Q: The target is a bacterial thioesterase: MAEYHLVQRVLFQHCDPAGIVFYPRYFEMINATVEQWFADELQYSFAKMHLTEKVGVPTAAIETNFKAPSFLEDRLDFKLQVESIGAKSVNLQLQVSCAAQLRLEAKITLVFVSLQQAVPKSILWPLDLREKFARYQSD

The starting binder is a nanobody: EVQLVESGGGLVQPGGSLTLSCAASGFTIDNFNLAWYRQAPGKKRELVAYIFVAGNPWYMKSVKGRFTISRDNAKNSVYLQMNSLRAEDTAVYYCAAHNSELGLVYWGQGTLVTVSS

Predicted starting complex, target first:
């Protein structure tokens, strides 16, 4: 079982005027972590999905719990695991920490969709991709 | 007029206790994360305690277990209960309100806390 880690530094653009991360910026950083995970570890970049195969992994739901503030210049460790794998969806669990202190927890549901038609249609995961998801499953 | 007004600062002996209050006017604190910062002479301002809209608190390491932040949305106020005070807690304490939707921060003018025998 593997965990995916992406370290992202808190930049001025992420912060309110007092240097504390403004919550929508976490969502941008979380999405960047998911995108990078697909590219690096699943060999299935968003560019390949959207530009070549006309598919995508839109977020259907996200739940977050804030545990502590994050500060300008923090190096945040975004840890991603697969919680469960549906036929057309995947549930991810994500924890954000700095120096081993938990800052935020998130649960994310992605749905696999075809974008070849005007109305996106959910579709089954390829078996190869399901096997790659399973490598990151926390159970 | 948006305003945060701190009160309750003063001189206290080491080991003593003090309660800081901060009253907001011109806005309601319901959608704000609230904070107490402090600044000692010659030092940078530092975050002491933070309380999210949902009411869960956070504390810097050196005050955890001694200080308690609380909010009372009905009174439009935030509080800092400071127990077991130490000389290094001597600072001007500032109340701040962090807008959870717009990324804005409102500041109080500060109240002095002196911990000295």
């Amino acid at each position: 079982m593997a965990e995916y880690h992406l370290v992202q530094r808190v930049l001025f653009q992420h912060c309110d005027p007092a240097g504390i991360v403004f919550y929508p910026r976490y969502f941008e950083m979380i999405n960047a972590t998911v995108e990078q995970w697909f590219a690096d570890e699943l060999q299935y970049s968003f560019a390949k999905m959207h530009l070549t195969e006309k598919v995508g992994v839109p977020t259907a739901a996200i739940e977050t719990n804030f545990k502590a503030p994050s500060f300008l210049e923090d190096r945040l460790d975004f840890k991603l695991q697969v919680e469960s794998i549906g036929a057309k969806s995947v549930n991810l669990q994500l924890q954000v920490s700095c120096a081993a202190q938990l800052r935020l927890e998130a649960k994310i549901t992605l749905v696999f969709v075809s974008l070849q038609q005007a109305v996106p249609k959910s579709i089954l995961w390829p078996l190869d991709l399901r096997e790659k998801f399973a490598r990151y499953q926390s159970d | 007029e948006v305003q945060l007004v701190e009160s309750g600062g003063g001189l206290v002996q080491p080991g003593g206790s003090l309660t800081l209050s901060c009253a907001a006017s011109g806005f309601t604190i319901d959608n704000f994360n609230l904070a107490w910062y402090r600044q000692a002479p010659g030092k940078k301002r530092e975050l002491v305690a933070y309380i999210f809209v949902a009411g869960n608190p956070w504390y810097m390491k050196s005050v955890k277990g001694r200080f308690t932040i609380s909010r009372d949305n009905a009174k439009n106020s935030v509080y800092l209960q400071m127990n077991s005070l130490r000389a290094e807690d001597t600072a001007v304490y500032y109340c701040a309100a962090h807008n959870s939707e717009l990324g804005l921060v409102y500041w109080g003018q500060g109240t002095l806390v002196t911990v000295s025998s």

A: Every structure and every effect on binding described here comes from computation, not from experiment.

Q: Numbering sequentially along each chain, the binder's Val105 sits in CDR3, against Asp16, Pro17 and Ala18 of a target loop. After V105L, how well is this binder predicted to bind?

A: Probably less well than before, so the starting design remains the incumbent, the best so far. The mutant cannot be placed reliably on the target. Leucine reaches farther than valine and may be too long to fit against this loop.

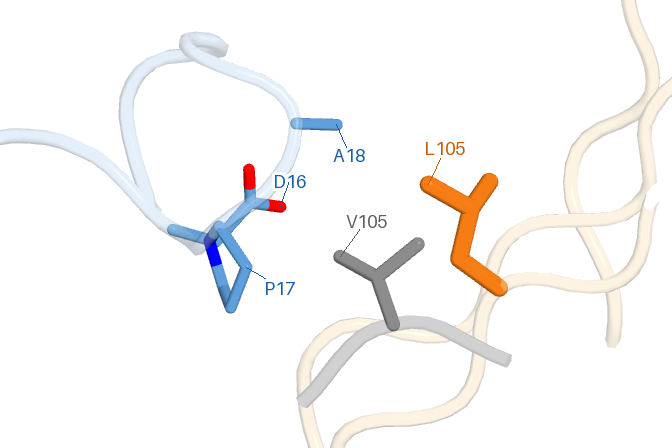
V105L beside target Asp16, Pro17 and Ala18, with the old side chain in gray, the new one in orange and target residues in blue. Here and below, any dashes link polar atoms that lie close in one sampled model; the description keeps to bonds found in a majority of the models.

Q: I need a binder at least as good as the incumbent. Does V105I, replacing the same valine against the same loop, clear that bar?

A: No, it is predicted to fall short, again without a dependable pose. Isoleucine keeps valine's branching near the backbone, so the likelier problem with both substitutions is their extra bulk. Val105 stays.

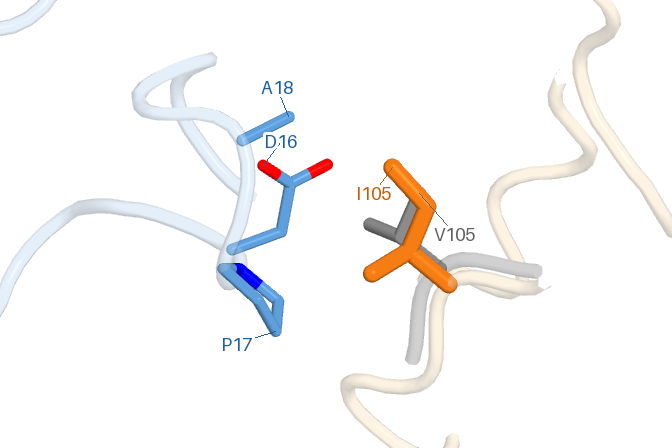
V105I beside target Asp16, Pro17 and Ala18.

Q: In CDR2, Trp58 lies against the target's Ala68, Pro69 and Phe71. Is the binder worse than the incumbent after W58Y?

A: No, it is expected to bind about the same. Tyrosine keeps Ala68 and Pro69 but loses Phe71, which suggests that a smaller aromatic ring covers the part that matters. With no clear gain, Trp58 stays.

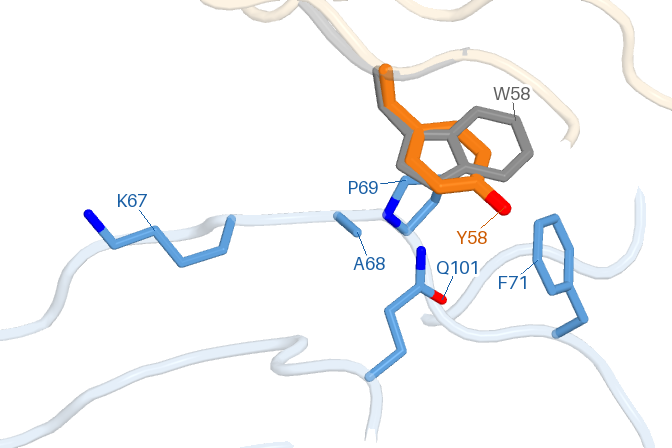
W58Y with target Lys67, Ala68, Pro69, Phe71 and Gln101.

Q: Gly103 in CDR3 only grazes the target's Asp16, Pro17 and Phe22. What is the predicted consequence of G103P for target engagement?

A: Probably much stronger engagement, and this mutant becomes the incumbent. Pro103 rests against Asp16 and Phe22, although the binder's Val105 loses touch with target Pro17. Proline supplies nonpolar surface where glycine has no side chain, a plausible source of the gain. It may also stiffen the loop.

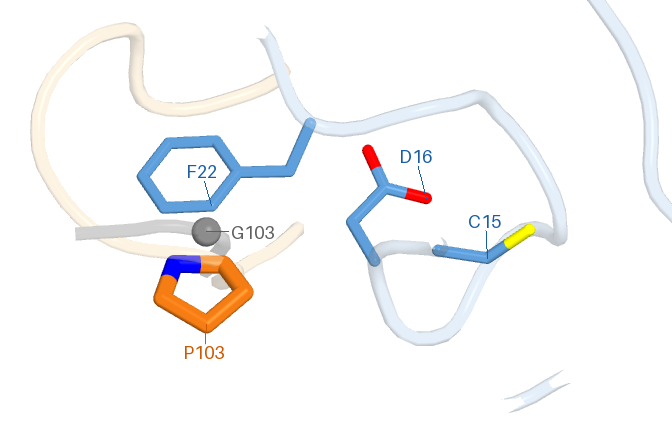
G103P with target Cys15, Asp16 and Phe22.

Q: With Pro103 in place, the binder's Trp58 still meets target Ala68, Pro69 and Phe71. After W58Y on this background, how good is the modelled binding?

A: Probably about as good as before. This time tyrosine keeps all those contacts and also reaches target Gln101, yet brings no clear benefit. Either aromatic ring seems adequate, and the incumbent keeps Trp58.

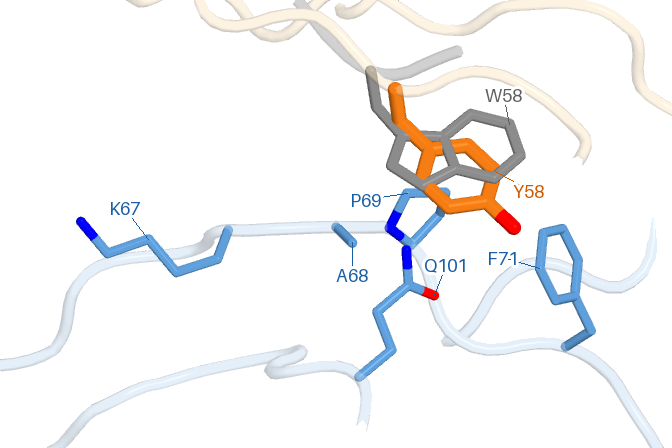
W58Y with target Ala68, Pro69, Phe71 and Gln101 nearby.

Q: Leu102 in CDR3 just brushes the target's Phe22. Does the L102E mutant at least match the incumbent?

A: Yes, it is predicted to surpass it, and Glu102 is carried forward alongside Pro103. Glutamate also only brushes Phe22, so the contacts do not explain the gain. A charged side chain may simply suit a position so little covered by the target.

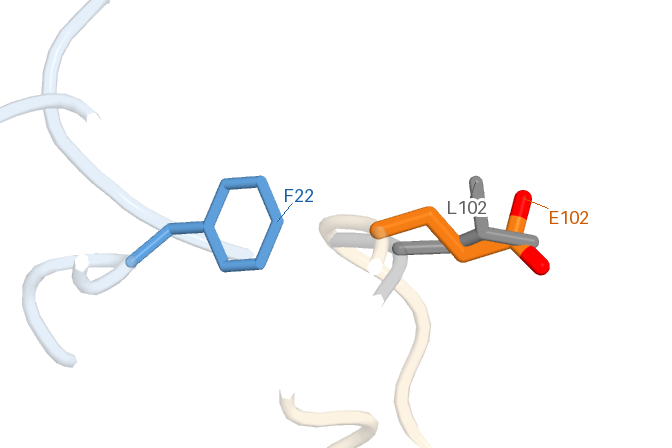
L102E near target Phe22.

Q: Next door in the binder, Glu101 also has only marginal contact with target Phe22. Does E101S make a worse binder than the incumbent?

A: No, predicted binding is about the same. Serine's contact with Phe22 is just as marginal, so neither length nor charge seems to matter much here on this background. Glu101 is retained.

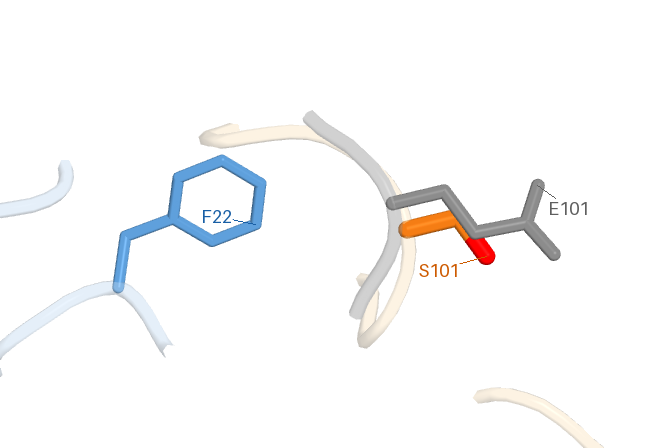
E101S near target Phe22.

Q: Tyr50 in CDR2 presses against the target's Ile20 and Pro69. What should Y50I do to target engagement?

A: The prediction is weaker engagement, so Tyr50 stays. Isoleucine holds on to Pro69 but loses Ile20, and the binder's Phe52 comes away from target Lys67. Tyrosine's long, flat ring appears to bridge the target's loops in a way that a shorter, branched side chain cannot.

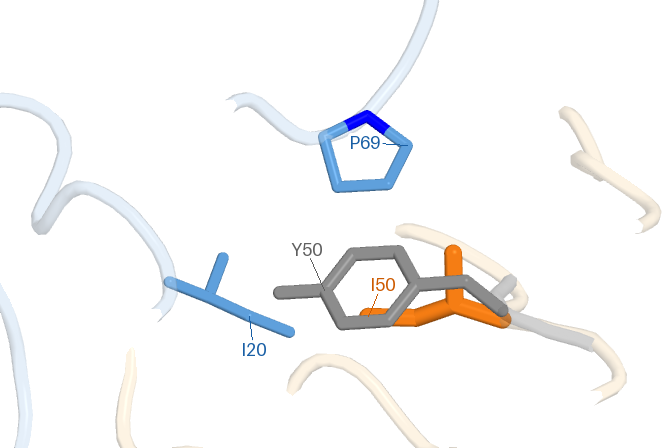
Y50I with target Ile20 and Pro69.

Q: The binder's Pro103 rests against target Asp16 and Phe22. After P103A, how well is it expected to bind?

A: Probably better than before, making this mutant, with Glu102 and Ala103, the incumbent. Alanine keeps the contacts with Asp16 and Phe22. Elsewhere in CDR3, Ser100 gains a backbone-to-backbone hydrogen bond with Tyr23 of a target helix, and both Ser100 and Glu101 settle against that tyrosine. A methyl group seems to provide enough nonpolar surface, while removing proline's constraint may let the loop reach Tyr23.

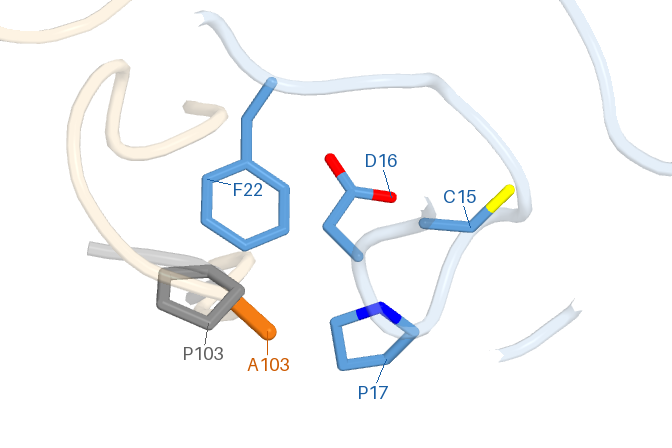
P103A with target Cys15, Asp16, Pro17 and Phe22.

Q: Asn99 in CDR3 scarcely reaches the target's Phe22. Is the N99D mutant at least as good as the incumbent?

A: No, it falls short in the prediction, and Asn99 stays. Aspartate has the same faint contact with Phe22, but the binder's Ser100 and Glu101 lose their hold on target Tyr23, hydrogen bond included. Since the shape hardly changes, the added negative charge may be unsettling a loop that already carries Glu101 and Glu102.

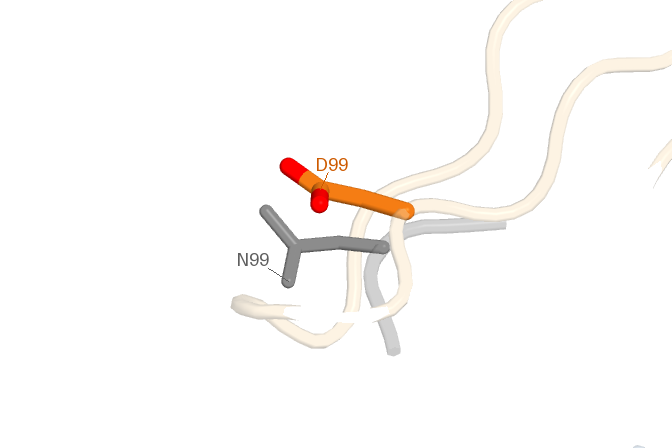
N99D, with no target residue close enough to be drawn.

Q: Back at the binder's Tyr50, which spans target Ile20 and Pro69, is the design worse after Y50L?

A: Yes, it is predicted to bind far worse, and the incumbent stands. Leucine loses Pro69 and only skims Ile20. In CDR3, Ser100 loses its hydrogen bond to target Tyr23 and Glu101 its contact there, though Val105 gains contact with target Ala18. As with isoleucine, being hydrophobic seems insufficient without the ring's shape and reach.

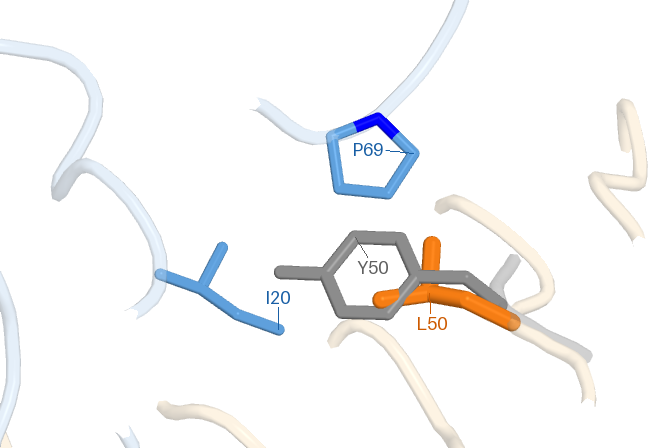
Y50L with target Ile20 and Pro69.

Q: Phe52 in CDR2 lies along the target's Phe66, Lys67, Ala68 and Pro69. What is the predicted consequence of F52N for engagement?

A: Probably much weaker engagement, so Phe52 stays. Asparagine makes a hydrogen bond to the backbone of Phe66 but gives up the ring's broad packing. The binder's Ser100 and Glu101 also leave target Tyr23, while its Val105 picks up target Ala18. A hydrogen bond that must compete with water is likely a poor trade for so much nonpolar contact.

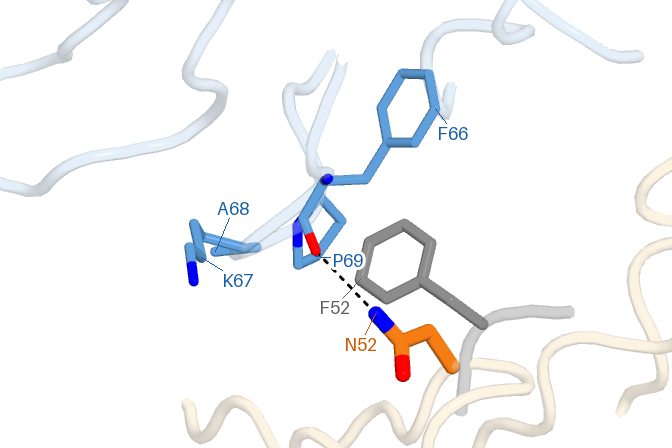
F52N with target Phe66, Lys67, Ala68 and Pro69.

Q: In the incumbent, Trp58 now covers target Ala68 and Pro69. After W58D, how well is this binder predicted to bind?

A: Probably far less well than before, and no trustworthy arrangement of the complex emerges. Tyrosine is tolerated here on earlier backgrounds, so the position seems to need a ring against this nonpolar patch, which a short, charged aspartate cannot supply. Trp58 is kept.

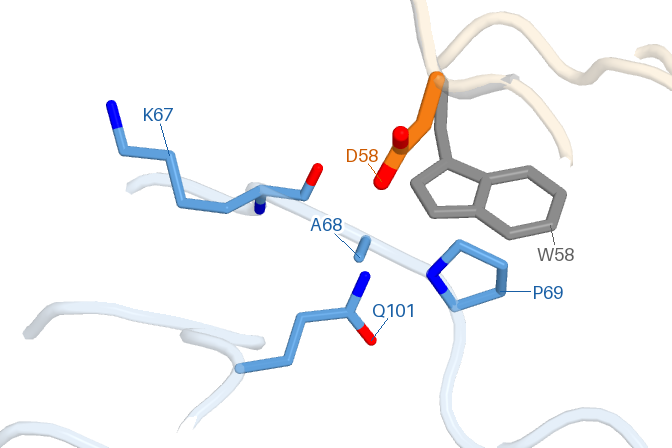
W58D laid onto the incumbent's pose, with target Lys67, Ala68, Pro69 and Gln101.

Q: His98 in CDR3 forms a hydrogen bond with the target's Asp16 and leans on its Ile20. Does H98N clear the bar set by the incumbent?

A: No, it is predicted to fall far short, so His98 stays. The mutant's placement is too uncertain for its contacts to be read. Asparagine can form hydrogen bonds too, but it is shorter and has no ring, so it may be unable to serve Asp16 and Ile20 together.

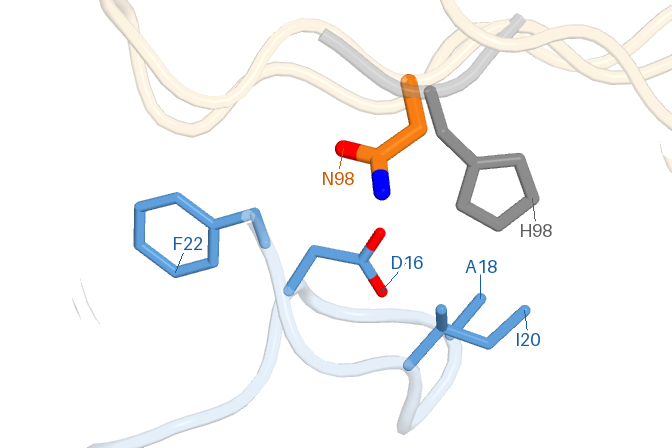
H98N laid onto the incumbent's pose, with target Asp16, Ala18, Ile20 and Phe22.

Q: The binder's Ala103 sits against target Asp16 and Phe22. Is A103S worse than the incumbent?

A: Yes, its computed binding is weaker, and Ala103 stays. Serine keeps Asp16 but loses Phe22, and the binder's Ser100 no longer nestles against target Tyr23. A polar hydroxyl probably suits the Phe22 ring less well than alanine's plain methyl group does.

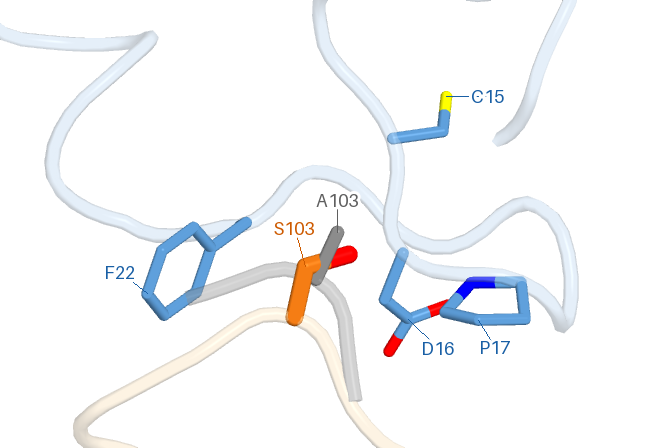
A103S with target Cys15, Asp16, Pro17 and Phe22.

Q: Y50P replaces the binder's tyrosine that lies against target Ile20 and Pro69. What is its predicted effect on engagement?

A: Probably far weaker engagement, with no convincing bound pose, so Tyr50 remains. Like isoleucine and leucine, proline lacks the aromatic ring. It also removes a backbone hydrogen bond donor and may distort the start of CDR2.

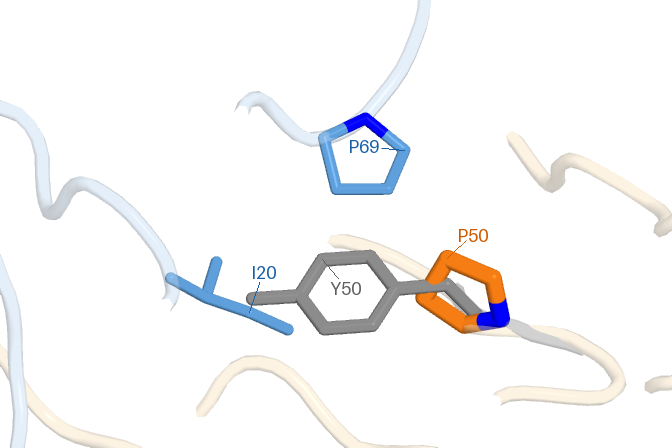
Y50P laid onto the incumbent's pose, with target Ile20 and Pro69.

Q: Which design ranks best overall?

A: The one carrying L102E+G103A relative to the start. It is predicted to bind far better than the starting design, and its interface is modelled with confidence. Its sequence is: EVQLVESGGGLVQPGGSLTLSCAASGFTIDNFNLAWYRQAPGKKRELVAYIFVAGNPWYMKSVKGRFTISRDNAKNSVYLQMNSLRAEDTAVYYCAAHNSEEALVYWGQGTLVTVSS

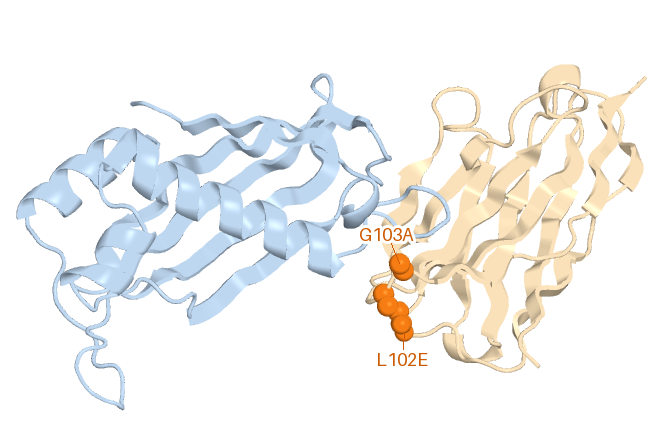
The whole final complex, with the target in pale blue, the binder in pale orange and the side chains of L102E+G103A as orange spheres.

Q: What does this target want from a binder?

A: The predictions favor aromatic CDR2 side chains over the target's stretch from Phe66 to Pro69. The binder's Phe52 lies along it, Tyr50 bridges to target Ile20, and position 58 takes tryptophan or, on the backgrounds tried, tyrosine. The binder's Asn56 also hydrogen-bonds to the backbone of target Phe66, and its framework Leu47 meets target Phe71, though no mutant tests either.

In CDR3, they favor His98 against target Asp16 and Ile20, and a small nonpolar residue at 103, preferably alanine, against target Asp16 and Phe22. The best design also brings its Ser100 and Glu101 up to target Tyr23. Glutamate is preferred to leucine at binder position 102, for reasons the contacts leave open.

They disfavor aliphatic residues or proline at binder position 50, short polar replacements for the rings at 52, 58 and 98, aspartate at 99, glycine or serine at 103, and enlarging Val105 to leucine or isoleucine.